Target, a DUF1659 domain-containing protein from Limosilactobacillus: MVRQFKSGKIQLTMVSEAHPKGIKRTFNNVIADVEEEQITTLGHAIEALSGEQFSGANIINNDQVTFA

Starting design, an antibody Fv: VH: QVQLVQSGAEVKKPGASVKVSCKASGYTFTDYIMHWVRQAPGQGLEWMGTIEAEDGVTNYAQKFQGRVSMTRDTSTSTVYMELSSLRYEDTAVYYCARQMEIPIAPGLSLEIDALDYWGQGTLVTVSS VL: QSVLTQPASVSGSPGQSITISCTGTSSEIEDLAFVSWYQQHPGKAPKLMIYEDNKRPSGVSSRFSGSKSGNTASLTISGLQAEDEADYYCFSKLDDTTYVFGGGTKLTVL

This is the structural model for those sequences.
């Protein structure tokens, strides 16, 4: 069995008075194996610049599986 | 310049299938998501689904699940929408439309939930 | 099925301002996601006028503005002109993978 990364996305949930349950900000074409520190660094940078609160993230990987 | 050029008008009988093409130019095809939207005569816009050009991943509106198939050919920068088991109510103009993205770094972009460029539309008429 | 409700028609006189509303009817969502607005003249493809509630793409007149409050987005056209006579659609995300258009609003300039 061969598992191969094809594409990735990160969705950050950002909370504000305008969106008290959060809005998703989606980044395409992210690398495989995104680490927690990379995600939190990005989320806090968005907080600092936008005034929104970073409340969570989804990592979306598309992996292809082939069988030899 | 970004362009989306669609295939010509089609006339089909009920029960047949139709495949509409949308050829993209003027941008990096694989970086973007393509939407398909239709509009029956005198009616509003109806979202059908998306295809990611990079990996071919699709998402379809529930109404079309099981009847629609979206594919792409990265070598020709072309997306396709195939609708099967055609009915009279499938008579419509079918549009491809590109999802807006903001490049942040090489190969990294922010998705914007908006359709910034549209094809000219393809009329599909279902009649006996 | 449209969960985004728009008035079927609105009208105004040249030089006036008009507002077209787009209201989310999926009550469990409570927050309408980012809204974009499209203008469509007869026989033509739609054109993006507003994205992310209130942002204008390059080349769109500043007479067009967008806003959102609660579960209602609004498109405002100031200094109404004859060429503004068209159909207008709002568009938003239903969930992570699906989208919906509002039912559309016909703007008549009298």
């Amino acid at each position: 069995m061969v598992r191969q990364f094809k594409s990735g996305k990160i969705q950050l949930t950002m909370v504000s008075e305008a969106h008290p349950k959060g809005i998703k900000r989606t980044f395409n074409n992210v690398i495989a194996d995104v680490e927690e520190e990379q995600i939190t660094t990005l989320g806090h940078a968005i907080e600092a610049l936008s005034g929104e609160q970073f409340s969570g993230a989804n990592i979306i990987n598309n992996d292809q599986v082939t069988f030899a | 310049q970004v362009q989306l050029v669609q295939s010509g008008a089609e006339v089909k009988k009920p029960g047949a299938s139709v495949k509409v093409s949308c050829k993209a130019s003027g941008y990096t095809f694989t970086d973007y998501i393509m939407h398909w939207v239709r509009q029956a005569p005198g009616q509003g816009l109806e979202w059908m689904g998306t295809i990611e050009a990079e990996d071919g991943v699709t998402n379809y509106a529930q109404k079309f699940q099981g009847r629609v198939s979206m594919t792409r050919d990265t070598s020709t920068s072309t997306v396709y929408m195939e609708l099967s088991s055609l009915r009279y109510e499938d008579t419509a103009v079918y549009y491809c439309a590109r999802q807006m993205e903001i490049p942040i770094a090489p190969g990294l972009s922010l998705e914007i939930d908006a359709l910034d460029y549209w094809g000219q539309g393809t009329l599909v008429t279902v009649s006996s | 099925q449209s969960v985004l409700t728009q008035p079927a028609s609105v009208s105004g006189s040249p030089g006036q301002s008009i507002t077209i509303s787009c209201t989310g009817t999926s009550s469990e969502i409570e927050d309408l996601a980012f809204v974009s607005w499209y203008q469509q003249h007869p026989g033509k493809a739609p054109k993006l006028m507003i994205y992310e509630d209130n942002k204008r793409p390059s080349g769109v007149s500043s007479r067009f503005s967008g806003s959102k409050s609660g579960n209602t987005a609004s498109l405002t056209i100031s200094g109404l002109q004859a060429e503004d006579e068209a159909d207008y659609y709002c568009f938003s995300k239903l969930d992570d993978t699906t989208y919906v258009f509002g039912g559309g609003t016909k703007l008549t300039v009298l």

The site lay mainly on the target's β-strands, around Ile23 to Asn28, and on the adjoining loops. In CDR-H3, heavy Ser109 and Glu111 paired backbone to backbone with target Asn28 and Thr26, while heavy Ile104 and Leu110 rested against target Phe27. Heavy Glu52 and Glu111 both formed salt bridges with target Lys9. Light Phe34 covered target Ile23, and light Glu30 and Asp96 paired with target Lys21 and Lys24, respectively.

All structures and binding effects described here were computed, and none was measured. Residues are numbered sequentially along each chain, not by an antibody scheme. Each variant was built on and compared with the reference, the best design so far, initially the starting design.

The light D96N variant was predicted to bind the target about as well as the reference. Asparagine kept the shape of this CDR-L3 aspartate but removed its charge, and the salt bridge to target Lys24 gave way to glancing contacts with target Gln11 and Lys24. The bridge apparently contributed little net benefit.

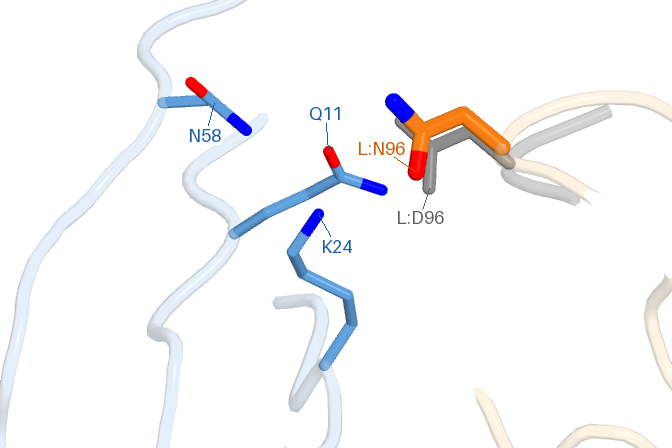
Light D96N is shown near target Gln11, Lys24 and Asn58, with the old side chain gray, the new one orange and target residues blue. The close-ups each come from a single predicted structure, whose polar contacts are dashed; only those that persist from model to model count as bonds in the text.

The predicted affinity of heavy G107H + light D31G probably stayed level with the reference. In CDR-H3, histidine only brushed target Asn28 and Asn29, where glycine had made a backbone hydrogen bond to Asn29. In CDR-L1, removing the aspartate ended its packing and hydrogen bonding with target Lys21. Neither set of contacts seemed essential.

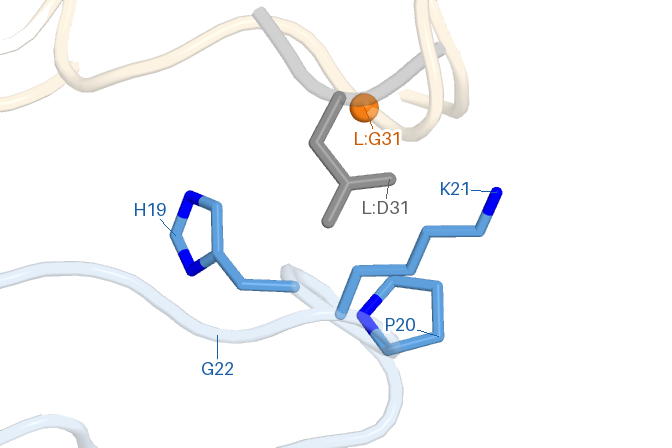
Light D31G is shown beside target His19, Pro20, Lys21 and Gly22.

Relative to the reference, heavy E54G + light D96S gave an equivalent binder in the prediction. Heavy Glu54, in CDR-H2, had only grazed target Lys6, and neither replacement kept a steady contact. The salt bridge to target Lys24 was again lost without evident cost, perhaps because water competes well for charges at a protein surface.

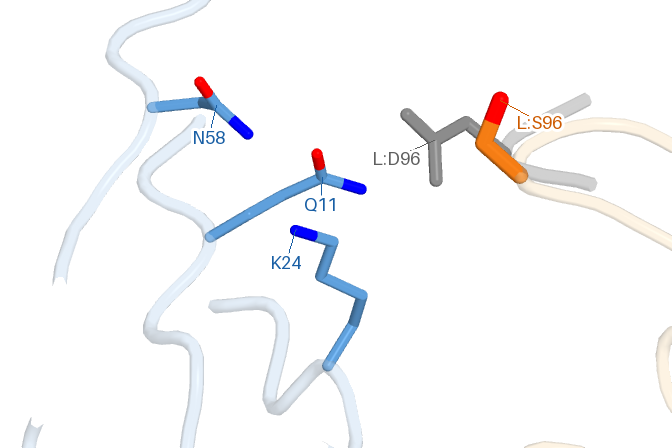
Light D96S is shown with target Gln11, Lys24 and Asn58.

The heavy L108S + light A33I variant was modelled as binding about as well as the reference. Leucine in CDR-H3 had lain loosely along target Phe27 to Val30, whereas serine hydrogen-bonded to the backbone of target Asn29. The new CDR-L1 isoleucine packed against target Ile23. Nearby, heavy Asp31 and Ser109 gained hydrogen bonds to the target and heavy Glu111 lost its bond to target Asn28. The added contacts brought no net advantage.

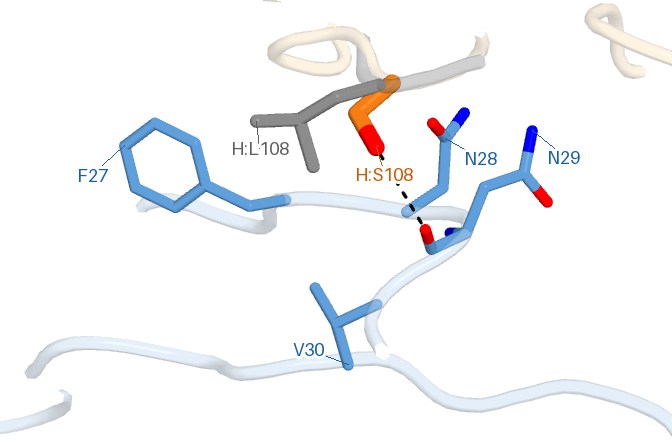
Heavy L108S is shown alongside target Phe27, Asn28, Asn29 and Val30.

With heavy G107A, computed affinity probably remained at the reference level. The hydrogen bond to target Asn29 came from the backbone, so alanine could preserve it. The loop seemed to have room for a methyl group and no strict need for glycine's flexibility.

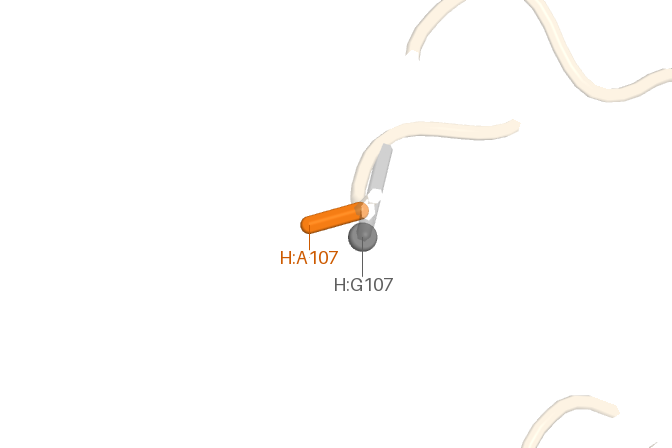
Heavy G107A is shown with no target residue close enough to be drawn.

Compared with the reference, heavy D31G + heavy E101S was predicted to make an equivalent binder. The CDR-H1 aspartate had made only slight contact with target Asn29, while the CDR-H3 glutamate had hydrogen-bonded to target Asn28. Neither smaller residue reliably reached the target, suggesting that these polar contacts were dispensable.

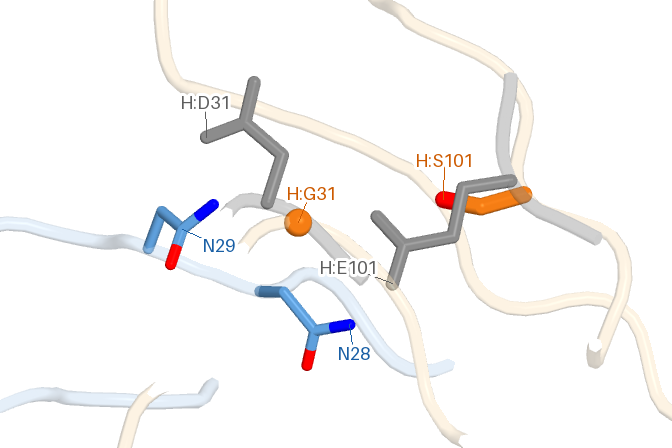
Heavy E101S and heavy D31G are shown near target Asn28 and Asn29.

The heavy E52R + light F34L variant was predicted to bind the target worse than the reference. Heavy Glu52, in CDR-H2, had formed a salt bridge with target Lys9, and light Phe34, in CDR-L1, had covered target Ile23. The variant could not be placed on the target with confidence, so its contacts were unknown. A positive arginine facing a lysine was a plausible cause, although this pair alone could not separate the mutations. Both were discarded.

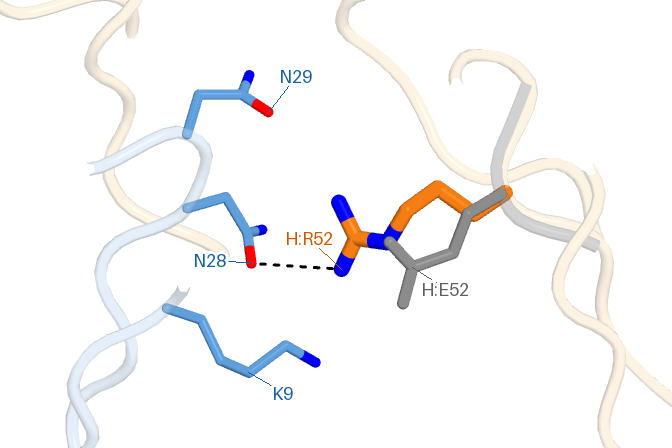
Heavy E52R is shown with target Lys9, Asn28 and Asn29.

The modelled affinity of heavy L108N + light E30P probably matched the reference. Asparagine replaced leucine's loose contacts with hydrogen bonds to the backbone of target Asn28 and Asn29, while proline removed the CDR-L1 salt bridge to target Lys21. Elsewhere, target Asn28 traded a hydrogen bond with heavy Glu111 for one with heavy Ser109, and packing increased around target Lys9 and His19. Gains and losses may have cancelled, or each may have been small.

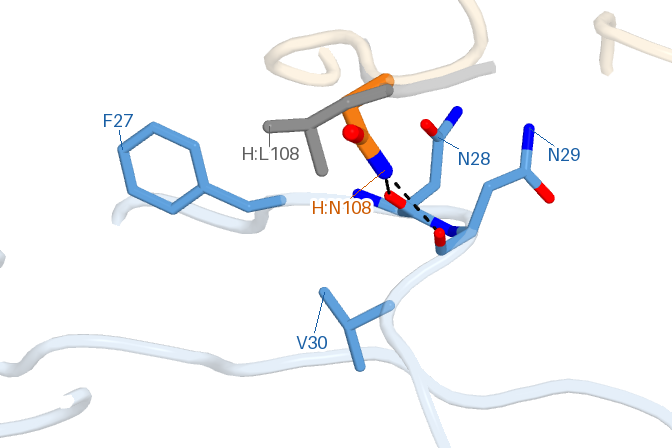
Heavy L108N is shown beside target Phe27 through Val30.

Against the reference, heavy S109T yielded an equivalent predicted binder. Threonine retained serine's backbone pairing with target Asn28. Its branched side chain generally suits extended conformations, but here it added no contact.

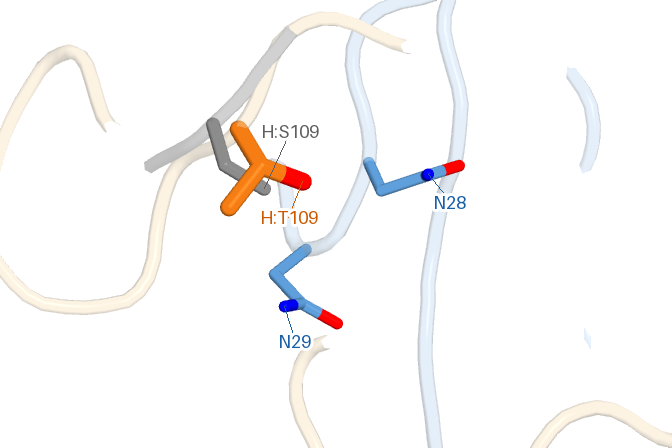
Heavy S109T is shown next to target Asn28 and Asn29.

The heavy E101N variant was expected to bind about as well as the reference. The shorter, neutral side chain lost the hydrogen bond to target Asn28 and merely skimmed that residue. As with serine at this position, the loss appeared to matter little.

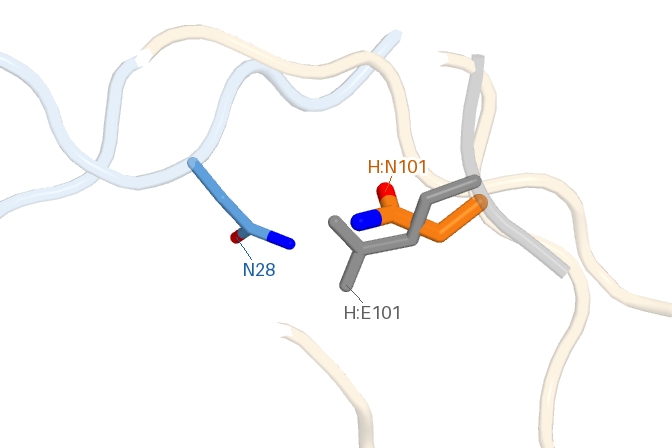
Heavy E101N is shown with target Asn28.

For light F34L alone, predicted affinity probably held level with the reference. Leucine lay against target Ile23 as phenylalanine had, so an aliphatic side chain seemed sufficient for that hydrophobic contact. This result also pointed to heavy E52R as the likely source of the earlier decline.

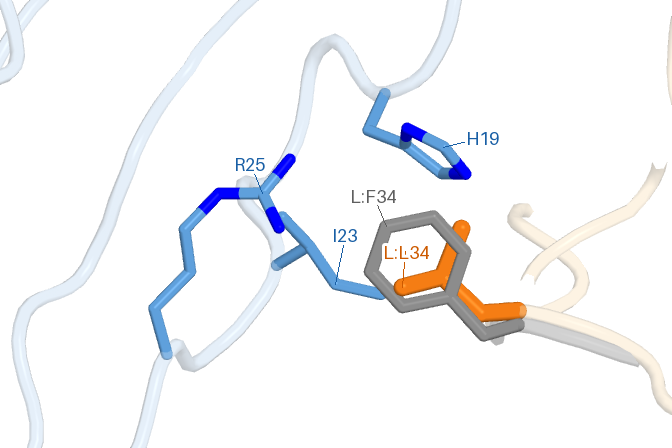
Light F34L is shown among target His19, Ile23 and Arg25.

Relative to the reference, heavy L108F + light L32R produced an equivalent binder by computation. Phenylalanine turned leucine's loose contacts into packing against target Phe27 and Val30. In CDR-L1, where leucine had grazed target His19, arginine leaned on target Lys21 but brought its positive charge close to target Lys24. Repulsion may have offset better packing. The starting design remained the reference.

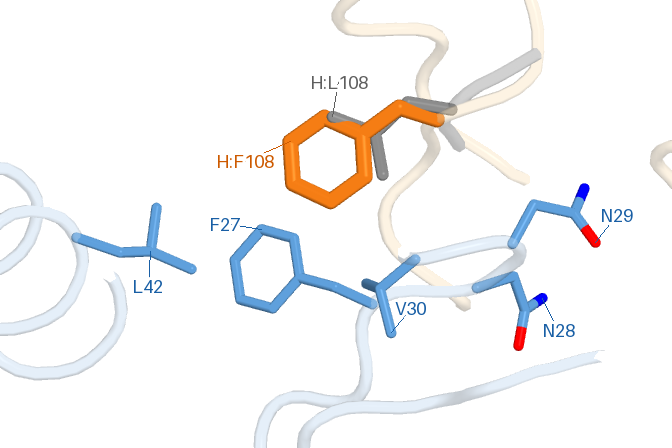
Heavy L108F is shown with target Phe27 through Val30 and Leu42.

The heavy L108F + light F34W variant was predicted to bind the target better than the reference. Heavy Phe108 again settled against target Phe27 and Val30. Light Trp34 kept the contact with target Ile23, extended to target His19 and Arg25, and hydrogen-bonded to the backbone of target Lys24. An indole offers a broader face than a phenyl ring, as well as an NH donor, which plausibly explained these contacts. Neither mutation was tested alone, so the credit belonged to the pair, and both were carried into the new reference.

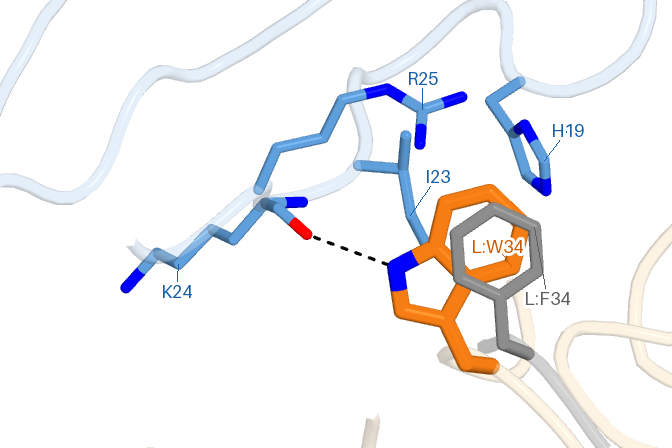
Light F34W is shown with target His19, Ile23, Lys24 and Arg25.

The predicted affinity of heavy G107S + light D53S probably sank below this reference. Heavy Ser107 kept the backbone hydrogen bond to target Asn29. In CDR-L2, serine lost the aspartate's slight contact with target His19, and the framework residue light Lys68 also lost its hydrogen bond to that histidine. Light Asp53 may have helped position the lysine. Earlier tolerance of alanine and histidine at heavy position 107 favored this reading without proving it. Neither mutation was kept.

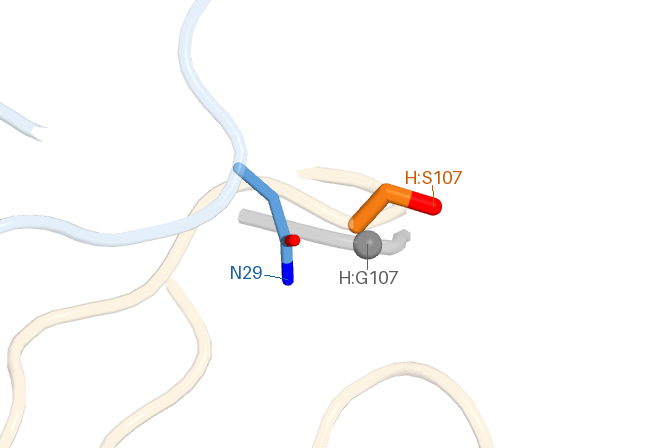
Heavy G107S is shown near target Asn29.

Compared with the reference, heavy D31S + heavy E54Q made an equivalent binder in the model. Serine gave up a marginal contact with target Asn29. Glutamine, whose amide can donate a hydrogen bond, engaged the backbone of target Lys6, where glutamate had only brushed target Lys6, Ser7 and Asn29. The exchange brought no evident benefit, and the reference was unchanged.

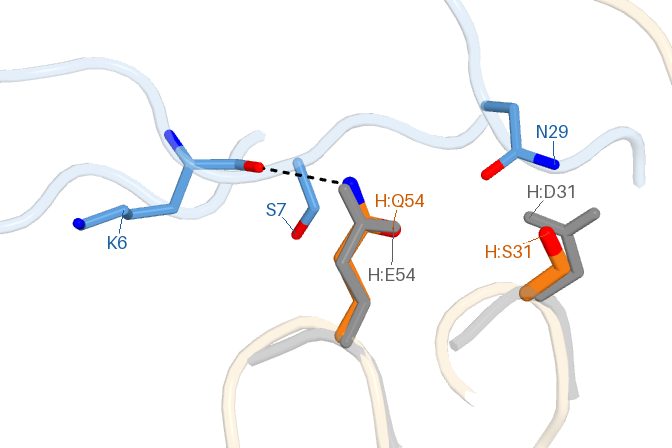
Heavy E54Q and heavy D31S are shown with target Lys6, Ser7 and Asn29.

The heavy L110E variant was predicted to bind the target far better than the reference. This CDR-H3 leucine had rested on target Arg25 and Phe27. Glutamate preserved that packing, presumably through its methylene groups, and added a salt bridge to the arginine. Supplying a countercharge within an already packed region probably explained much of the gain. Nearby, heavy Phe108 shifted from target Val30 to Leu42, heavy Ser109 gained a hydrogen bond to target Asn28, and heavy Glu111 lost its own bond to that residue while packing against target Lys9. The mutation was retained.

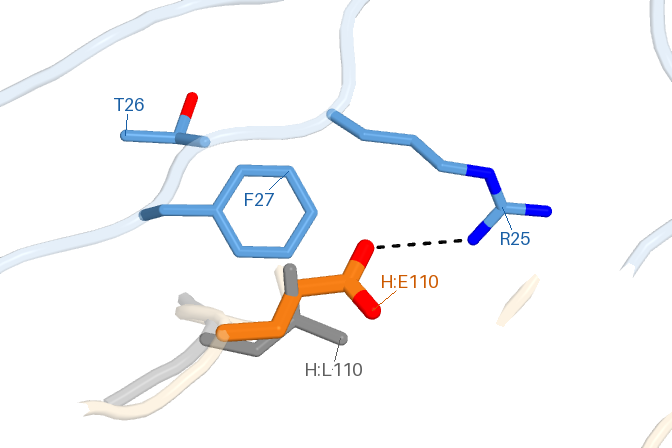
Heavy L110E is shown beside target Arg25, Thr26 and Phe27.

The best design overall carried heavy L108F + heavy L110E + light F34W. Its interface was modelled with confidence, and it was predicted to bind far better than the starting design.

Final design: VH: QVQLVQSGAEVKKPGASVKVSCKASGYTFTDYIMHWVRQAPGQGLEWMGTIEAEDGVTNYAQKFQGRVSMTRDTSTSTVYMELSSLRYEDTAVYYCARQMEIPIAPGFSEEIDALDYWGQGTLVTVSS VL: QSVLTQPASVSGSPGQSITISCTGTSSEIEDLAWVSWYQQHPGKAPKLMIYEDNKRPSGVSSRFSGSKSGNTASLTISGLQAEDEADYYCFSKLDDTTYVFGGGTKLTVL

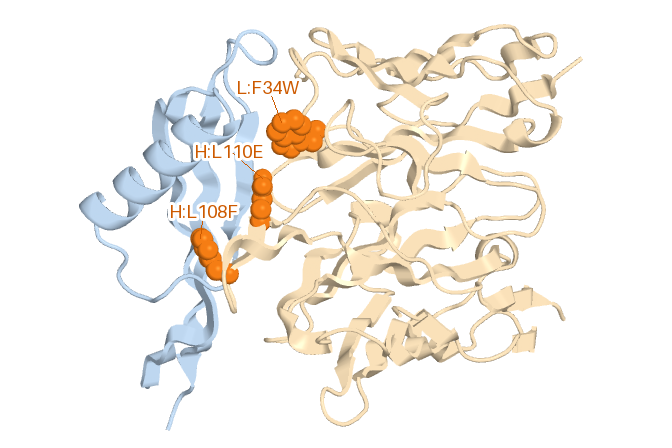
The whole final complex is shown with the target pale blue, the binder pale orange and the side chains that differ from the start as orange spheres.

For this target, the predictions favored a CDR-H3 that paired with the target strand through the backbone of heavy positions 109 and 111, with acidic side chains facing the nearby positive charges. The clearest preference was for glutamate at heavy 110 against target Arg25, which light Glu52 also bridged in the final model, while heavy Glu52 and Glu111 held target Lys9. Two aromatic residues were favored together: phenylalanine at heavy 108, joining heavy Ile104 on target Phe27, and tryptophan at light 34, spanning target His19, Ile23 and Arg25.

Polar contacts from heavy 31, 54 and 101 and light 30, 31 and 96 could be exchanged with little predicted effect. The changes to avoid, both inferred from paired mutations, were a positive charge at heavy 52 and disruption of light Asp53 and Lys68 around target His19.